User: Bacterial large ribosomal subunit protein uL30 presents a mixed surface, with hydrophobic helix faces, a strand and a polar loop set among charged side chains. How can a nanobody cover the greasy parts while satisfying the polar ones?

Target sequence: MSEERRQDPVRKIRVQYYRSAIGRSKHQKRIIRSMGFTKLNQIIEQPDTPAIRGAIAKVPHLLRIVE

Starting nanobody: EVQLVESGGGVVQPGGSLRLSCAASGFTFSKALMSWVRQAPGKGPEWVSSIFPDDDLTLYADSVKGRFTISRDNSKNTLYLQMNSLRPEDTALYYCAKENLGPKPSVYSSQGTLVTVSS

This is the structural model for those sequences.
């Protein structure tokens, strides 16, 4: 096996943009957009990784994990 | 196809600096979410920093904010982590990761490079 096979089985989480970023800082709005959200209440499946959970934790008042 | 090769690890004294590099191939680097993750001996993985596509939004864990800087050079397909004011608790295996978001999420991680901060 090559050393570039550090791919673990990808667990998925469903992340919801549940509260509007209107009136929030530019930084928080950029996080929402960078995570791929385009409209309120949208749910996007994402990998359950430390990076994704860290990003959600920066805006817990706007994003939440559902189910 | 996706390849991530890191370098720059080593042994440094407390207060020292290191710059890690992660050379990437096999995907469109400028459109990828790239991250650094570390794992200290006997502990689970800890997110360090991420740089997002498009605007190059950067995020940092509170434990490293102000000391570490993530950056990338899209012309060289290379991700960097500049680590300053290193502490013994920064000792860990550091690896970079490429994350694919959307309907088919996936993660590709490098093997890691050891950083040891000890006097």
């Amino acid at each position: 096996m090559s050393e570039e096979r550090r791919q673990d089985p990808v667990r998925k989480i469903r992340v919801q943009y549940y509260r509007s970023a209107i009136g929030r800082s530019k930084h928080q709005k950029r996080i929402i957009r960078s995570m791929g959200f385009t409209k309120l209440n949208q749910i996007i499946e994402q990998p359950d990784t430390p990076a994704i959970r860290g990003a959600i934790a920066k805006v817990p008042h706007l994003l939440r994990i559902v189910e | 196809e996706v390849q991530l090769v890191e370098s720059g690890g080593g042994v440094v004294q407390p207060g020292g600096s290191l710059r890690l590099s992660c050379a990437a191939s096999g995907f469109t680097f400028s459109k990828a979410l790239m991250s650094w993750v570390r794992q200290a001996p006997g502990k689970g993985p800890e997110w360090v920093s991420s740089i997002f596509p498009d605007d190059d939004l950067t995020l940092y864990a509170d434990s490293v904010k102000g000391r570490f800087t993530i950056s990338r050079d899209n012309s060289k397909n290379t991700l960097y982590l500049q680590m300053n004011s290193l502490r013994p608790e920064d000792t860990a295996l550091y690896y970079c990761a490429k994350e694919n978001l959307g309907p088919k999420p996936s993660v590709y991680s490098s093997q890691g490079t050891l950083v040891t901060v000890s006097s």

Model: It has to balance packing against the cost of stripping water from polar groups. Every structure and binding outcome here comes from computation, with nothing measured. Each design is compared with the current lead, and numbering runs sequentially along each chain, without an antibody scheme.

User: What does Y108F do to the starting nanobody?

Model: It is predicted to be harmless but no help, so the start remains the current lead. Neither ring holds a steady contact with the target, which suggests that the hydroxyl contributes little in this pose.

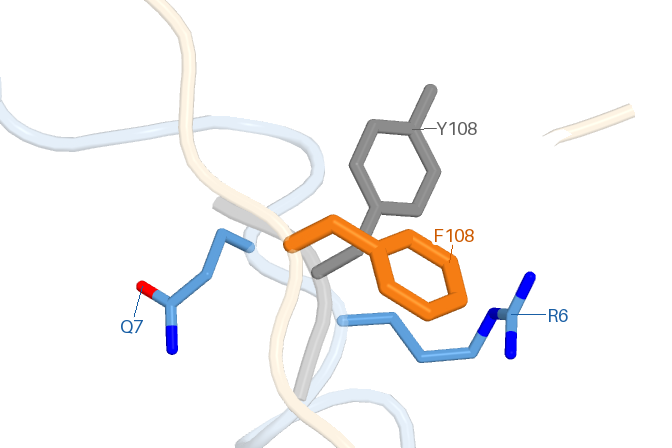
Y108F near target Arg6 and Gln7, with the old side chain gray, the new one orange and target residues blue. These views use one predicted model apiece and draw its polar contacts as dashes; a bond that most other predictions lack is treated as absent in the text.

User: And V107L?

Model: Predicted binding is about the same, and valine stays. Binder Val107 grazes target Gln7, Val10 and Thr49, whereas leucine makes a backbone-to-backbone hydrogen bond with target Asp8. Binder Gln111 gains target Ser2, but binder Phe52 loses target Met35, so the effects may cancel.

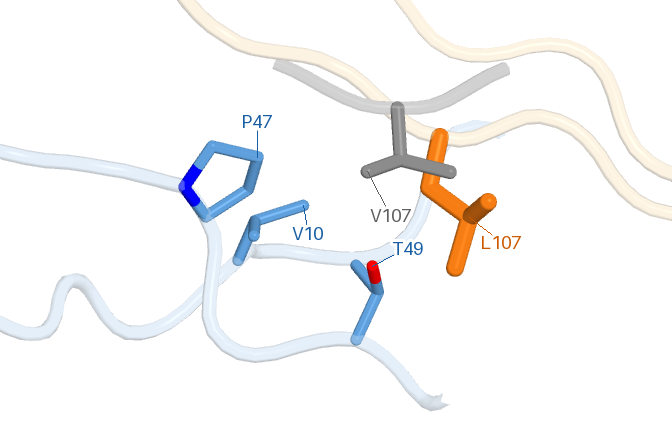
V107L with target Val10, Pro47 and Thr49.

User: What about L57P with L59A?

Model: This design is predicted to bind worse and is dropped. Binder Leu57 rests against target Ile31 and Ser34, and binder Leu59 against target Ala55. The replacements cannot be placed reliably. Lost hydrophobic cover or proline's backbone constraint could be responsible, but neither change is tested alone.

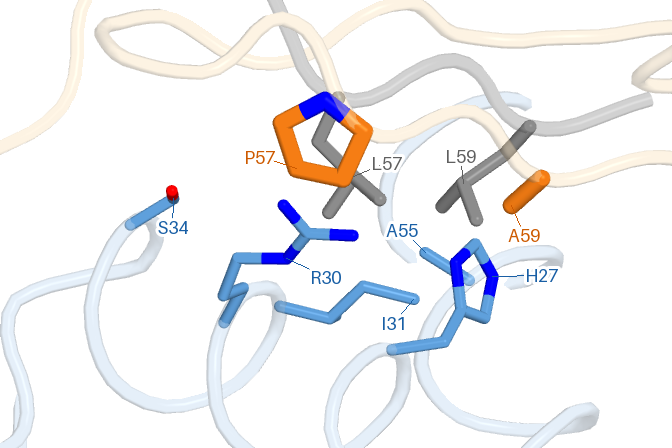
L57P and L59A with target His27, Arg30, Ile31, Ser34 and Ala55.

User: How does D55G fare?

Model: It is predicted to improve binding and becomes the current lead. Binder Asp55 has a salt bridge to target Arg33 and a backbone hydrogen bond to target Arg30, and glycine keeps neither. Binder Leu33 now meets target Ala51, and binder Ser109 pairs backbones with target Arg6, although binder Trp47 and Phe52 lose some packing. A more flexible loop may let the nanobody settle differently.

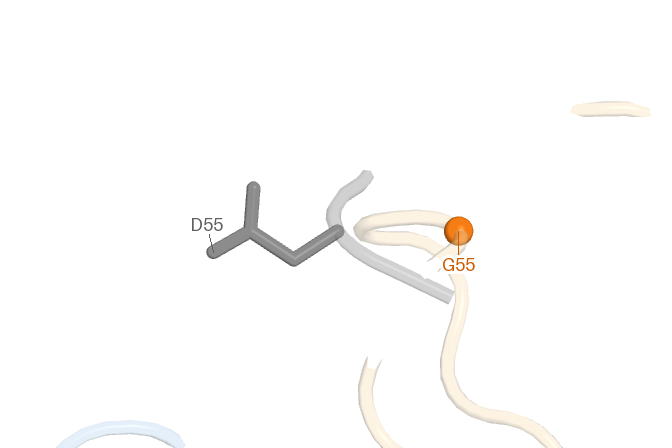
D55G, with the old binder laid onto the new pose and no target residue near enough to draw.

User: What happens with P53E and S106G together?

Model: The pair is computed to be favorable, and both changes are carried forward. Binder position 53 has no stable target contact before or after. Binder Ser106 brushes target Asp8, Pro9 and Val10, while glycine brushes Val10 and Pro47. Binder Leu101 also gains packing against target Gln46. This design alone cannot divide the credit.

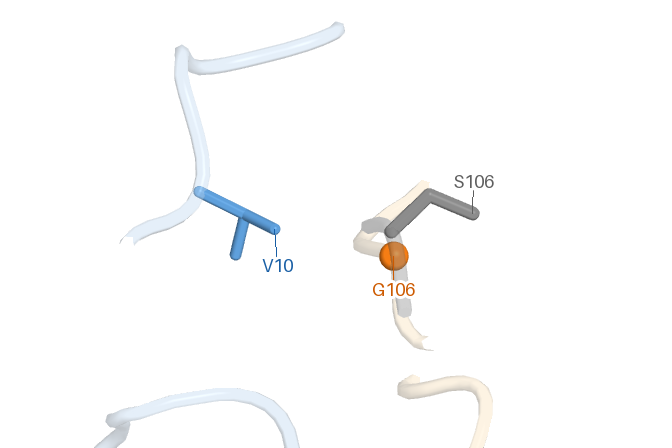
S106G beside target Val10, with the old binder laid onto the new pose.

User: And G106S, keeping binder Glu53?

Model: The reversal is predicted to impair binding, so glycine stays. Serine lies against target Gln7, and binder Asp54 gains a salt bridge to target Arg30, but binder Leu33 loses target Ile52. This isolates a benefit from glycine, perhaps through its small size or backbone freedom.

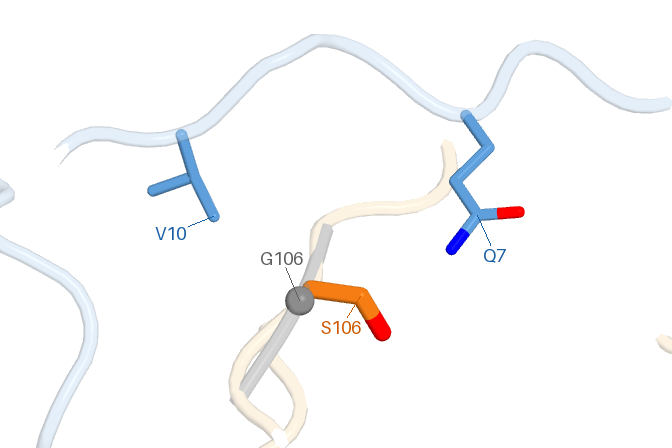
G106S with target Gln7 and Val10.

User: What does G102K do?

Model: The design is expected to be a far weaker binder and is set aside. Binder Gly102 hydrogen-bonds through its backbone to target Glu45 and Gln46. Lysine loses both bonds and only skims target Gly36, while binder Leu101 leaves target Met35 and Gln46. A side chain here probably disturbs the close approach to the strand.

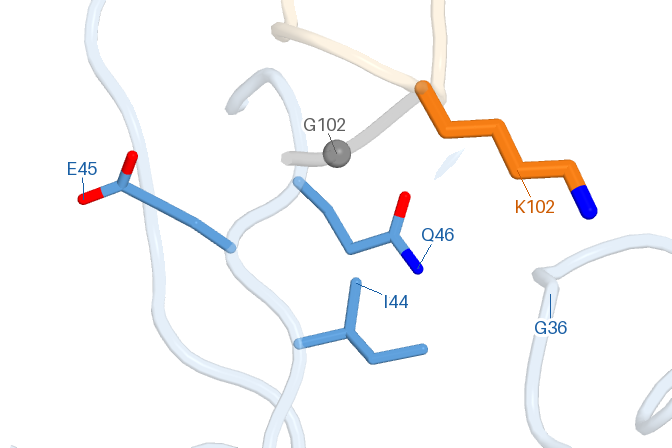
G102K with target Gly36, Ile44, Glu45 and Gln46.

User: How about L57I with L101S?

Model: Together they are predicted to be very harmful, and neither is kept. Binder Leu101 nestles against target Met35, Gln46 and Ile52, whereas serine makes only glancing contacts. At binder position 57, isoleucine keeps target Ile31 but trades Ala55 and Lys58 for His27 and Arg30. Losing hydrophobic bulk at 101 is a plausible cause, though the shift at 57 may contribute.

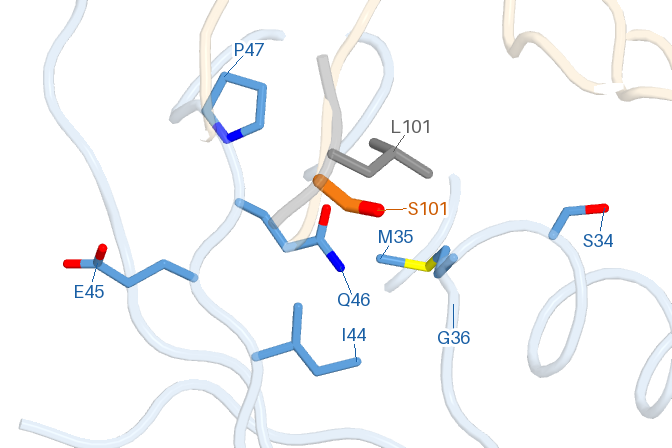
L101S with target Ser34, Met35, Gly36 and Ile44 through Pro47.

User: And V107L combined with Y108R?

Model: This design is predicted to bind much worse, leaving the current lead in place. Binder position 107 exchanges packing on target Val10 for a backbone bond with target Asp8. Binder Tyr108 lightly touches target Arg5 and Arg6, and its replacement grazes Arg6 and Gln7. Repulsion between arginines is possible, but the neutral result for V107L comes from a different background, so Y108R cannot take sole blame.

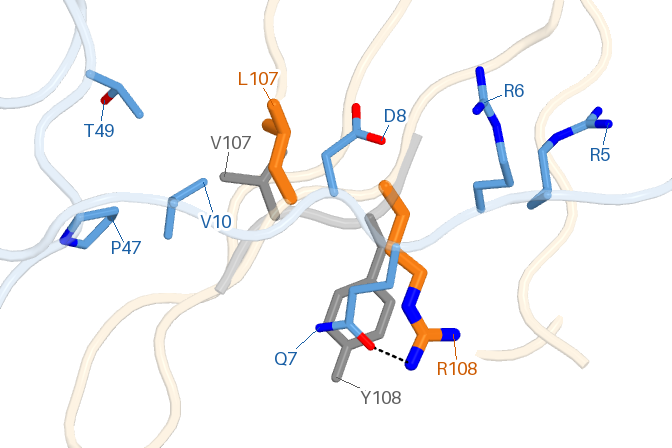
V107L and Y108R with target Arg5 through Asp8, Val10, Pro47 and Thr49.

User: What comes of T58I?

Model: It is predicted to be helpful and joins the current lead. Neither threonine nor isoleucine steadily touches the target, but binder Phe52 regains its packing against target Met35. The effect is presumably indirect, perhaps through the positioning of neighboring side chains.

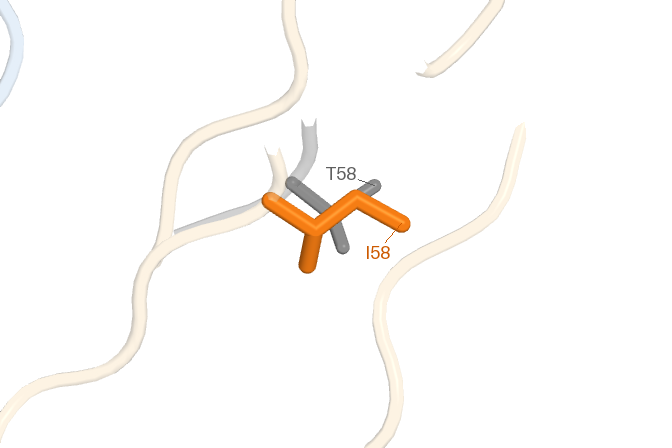
T58I, with no target residue near enough to draw.

User: And next door, L59I?

Model: That is computed to be strongly unfavorable, so leucine stays. Both isomers contact target Ala51 and Gly54, which leaves the result unexplained locally. Elsewhere, despite some new contacts, binder Leu33 loses target Ile52 and binder Phe52 loses target Ser34. Branching closer to the backbone may upset the surrounding fit.

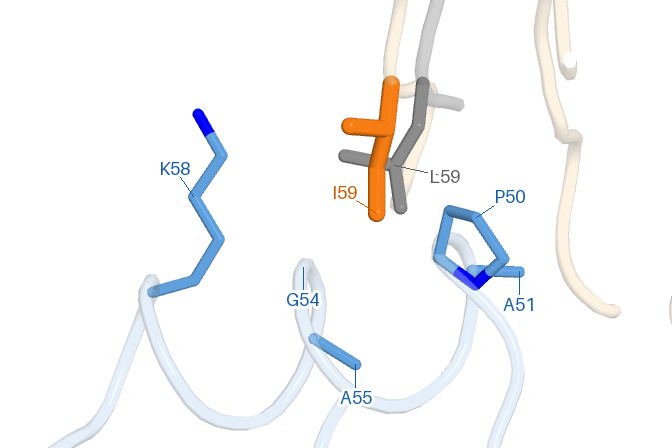
L59I with target Pro50, Ala51, Gly54, Ala55 and Lys58.

User: What about P105Y?

Model: It is predicted to impair binding greatly and is discarded. Binder Pro105 fits against target Lys12, Glu45, Gln46 and Pro47, and tyrosine retains only Lys12 and Pro47. Binder Ser50 and Phe52 also lose helix contacts. The large ring may not fit this stretch of strand.

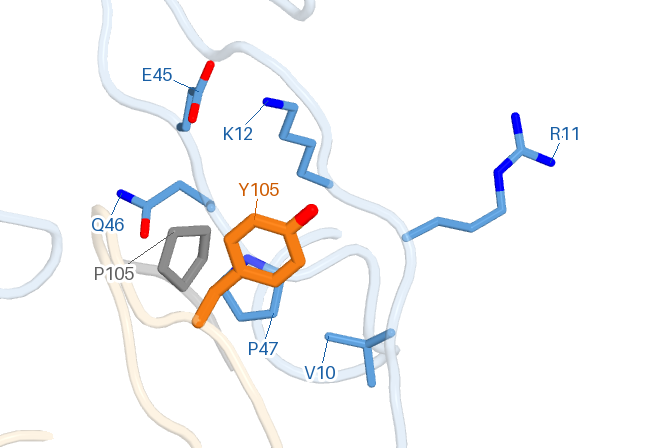
P105Y with target Val10 through Lys12 and Glu45 through Pro47.

User: And P105Q?

Model: A much weaker binder is expected, and proline stays. Glutamine keeps all of proline's partners and adds hydrogen bonds to target Glu45, so its own contacts do not explain the loss. The cost may lie at the helices, where binder Leu33 loses target Ile52 and binder Phe52 loses target Ser34 and Met35.

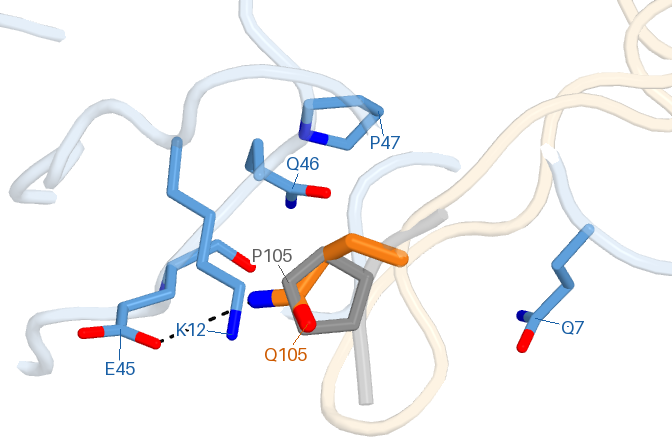
P105Q with target Gln7, Lys12, Glu45, Gln46 and Pro47.

User: How does G102Y compare with the current lead?

Model: It is predicted to bind worse and is not kept. Tyrosine leans on target Ile44 and makes a backbone hydrogen bond to target Gln46, but glycine's backbone pairing with target Glu45 disappears. Binder Phe52 and Leu101 both lose target Met35. The new contacts apparently fail to compensate.

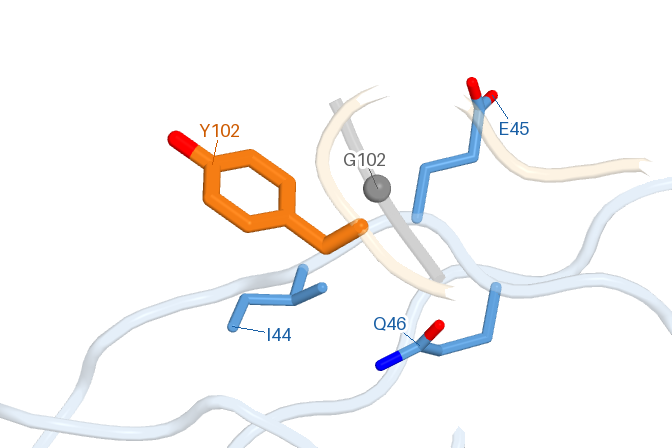
G102Y with target Ile44, Glu45 and Gln46.

User: What does P105T do?

Model: It is computed to be about neutral, so the current lead keeps proline. Threonine preserves the same packing and hydrogen-bonds to target Glu45, as glutamine does, but without losses elsewhere. Taken with tyrosine and glutamine, this suggests that compactness matters more here than added hydrogen bonds.

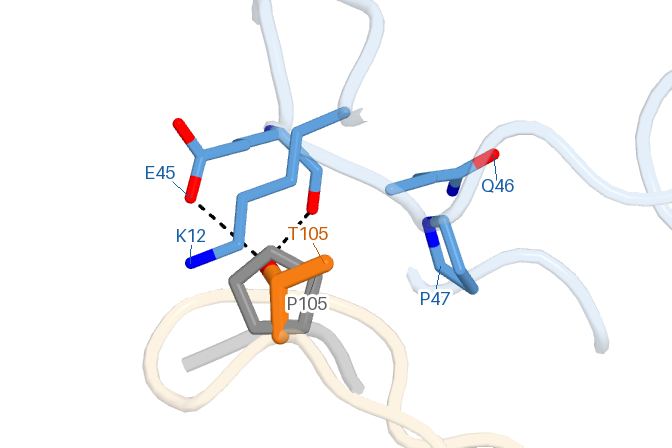
P105T with target Lys12, Glu45, Gln46 and Pro47.

User: And G102L?

Model: The change is predicted to be very harmful and is dropped. Leucine contacts target Gly36 and Ile44 but forfeits the backbone bond to target Glu45. Lysine, tyrosine and leucine all lose that bond, so it may depend on a geometry peculiar to glycine. Size alone does not set the penalty, since tyrosine costs least.

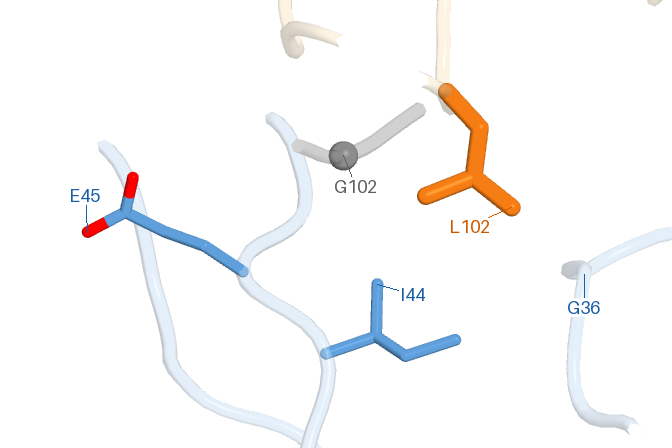
G102L with target Gly36, Ile44 and Glu45.

User: What happens with Y108G?

Model: This design is predicted to bind far worse, and tyrosine stays. In the current lead, unlike the start, binder Tyr108 lies against target Gln7 and hydrogen-bonds to it. The glycine design has no dependable pose, so lost support for the target's loop is only an inference.

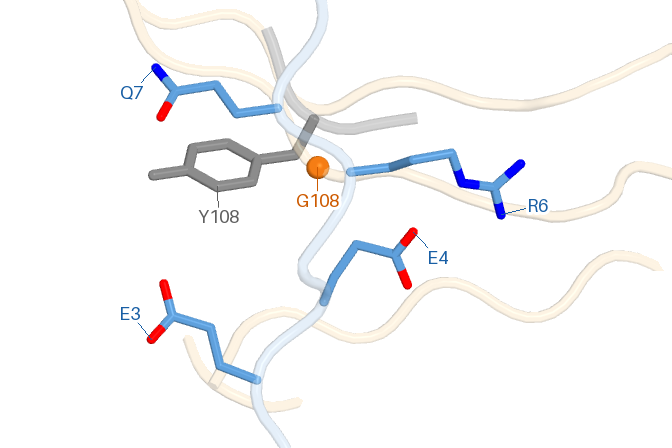
Y108G laid onto the earlier design's pose, with target Glu3, Glu4, Arg6 and Gln7.

User: What about E99N?

Model: It is computed to be highly unfavorable, so glutamate is retained. Binder Glu99 both hydrogen-bonds to and packs against target Thr49. The shorter, neutral asparagine may be unable to reproduce this, though its placement is too uncertain to tell.

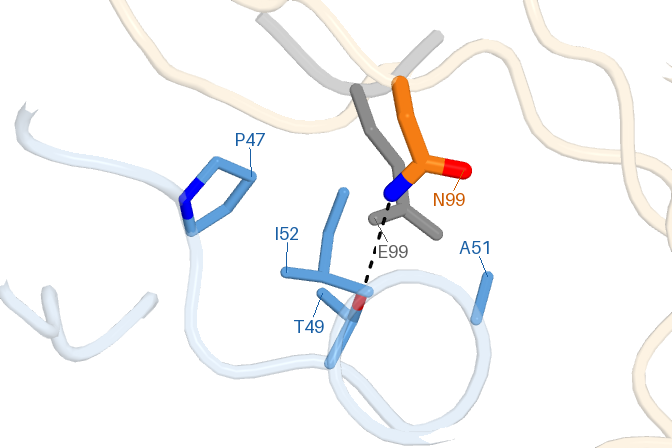
E99N with target Pro47, Thr49, Ala51 and Ile52.

User: And G106Q?

Model: The design is expected to be a much weaker binder, and the current lead stands. Binder Gly106 only skims target Gln7, Val10 and Pro47, and no trustworthy pose emerges with glutamine. As with serine, a side chain may crowd the loop or restrict its shape.

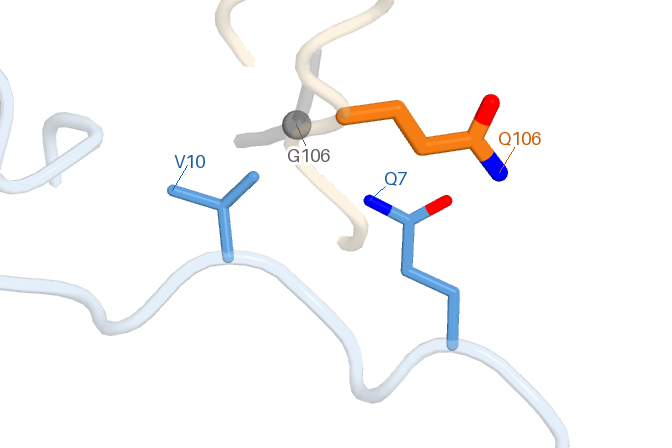
G106Q with target Gln7 and Val10.

User: Which design is best overall?

Model: The one carrying P53E, D55G, T58I and S106G. It is predicted to bind far better than the start, with moderate confidence in the modelled interface.

Its sequence: EVQLVESGGGVVQPGGSLRLSCAASGFTFSKALMSWVRQAPGKGPEWVSSIFEDGDLILYADSVKGRFTISRDNSKNTLYLQMNSLRPEDTALYYCAKENLGPKPGVYSSQGTLVTVSS

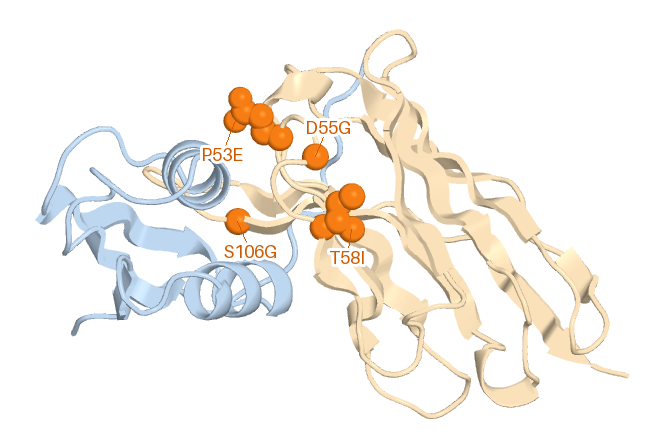
The whole final complex, with the target pale blue, the binder pale orange and side chains that differ from the start as orange spheres.

User: What does this target want from a binder?

Model: The predictions favor hydrophobic cover for the helices: binder Leu33 on target Ala51 and Ile52, binder Phe52 and Leu101 on target Met35, binder Leu57 on target Ile31 and Ala55, and binder Leu59 on target Ala51 and Gly54. Nearby, binder Glu53, Asp54 and Asp56 form salt bridges with target Arg33, though their separate contributions are untested.

Along the target's strand, they favor binder Gly102 for backbone pairing with target Glu45, a compact proline or threonine at 105, and glycine at 106. Polar contacts hold the loops: binder Glu99 to target Thr49, binder Tyr108 to target Gln7, and the backbones of binder Val107 and Ser109 to target Asp8 and Arg6.

In the binder, they disfavor side chains at 102 or 106, long or bulky ones at 105, isoleucine at 59, asparagine at 99 and glycine at 108. The paired changes that replace interface leucines or place arginine at 108 are also disfavored. An added contact seems to be worth little when the packing on the helices loosens along with it.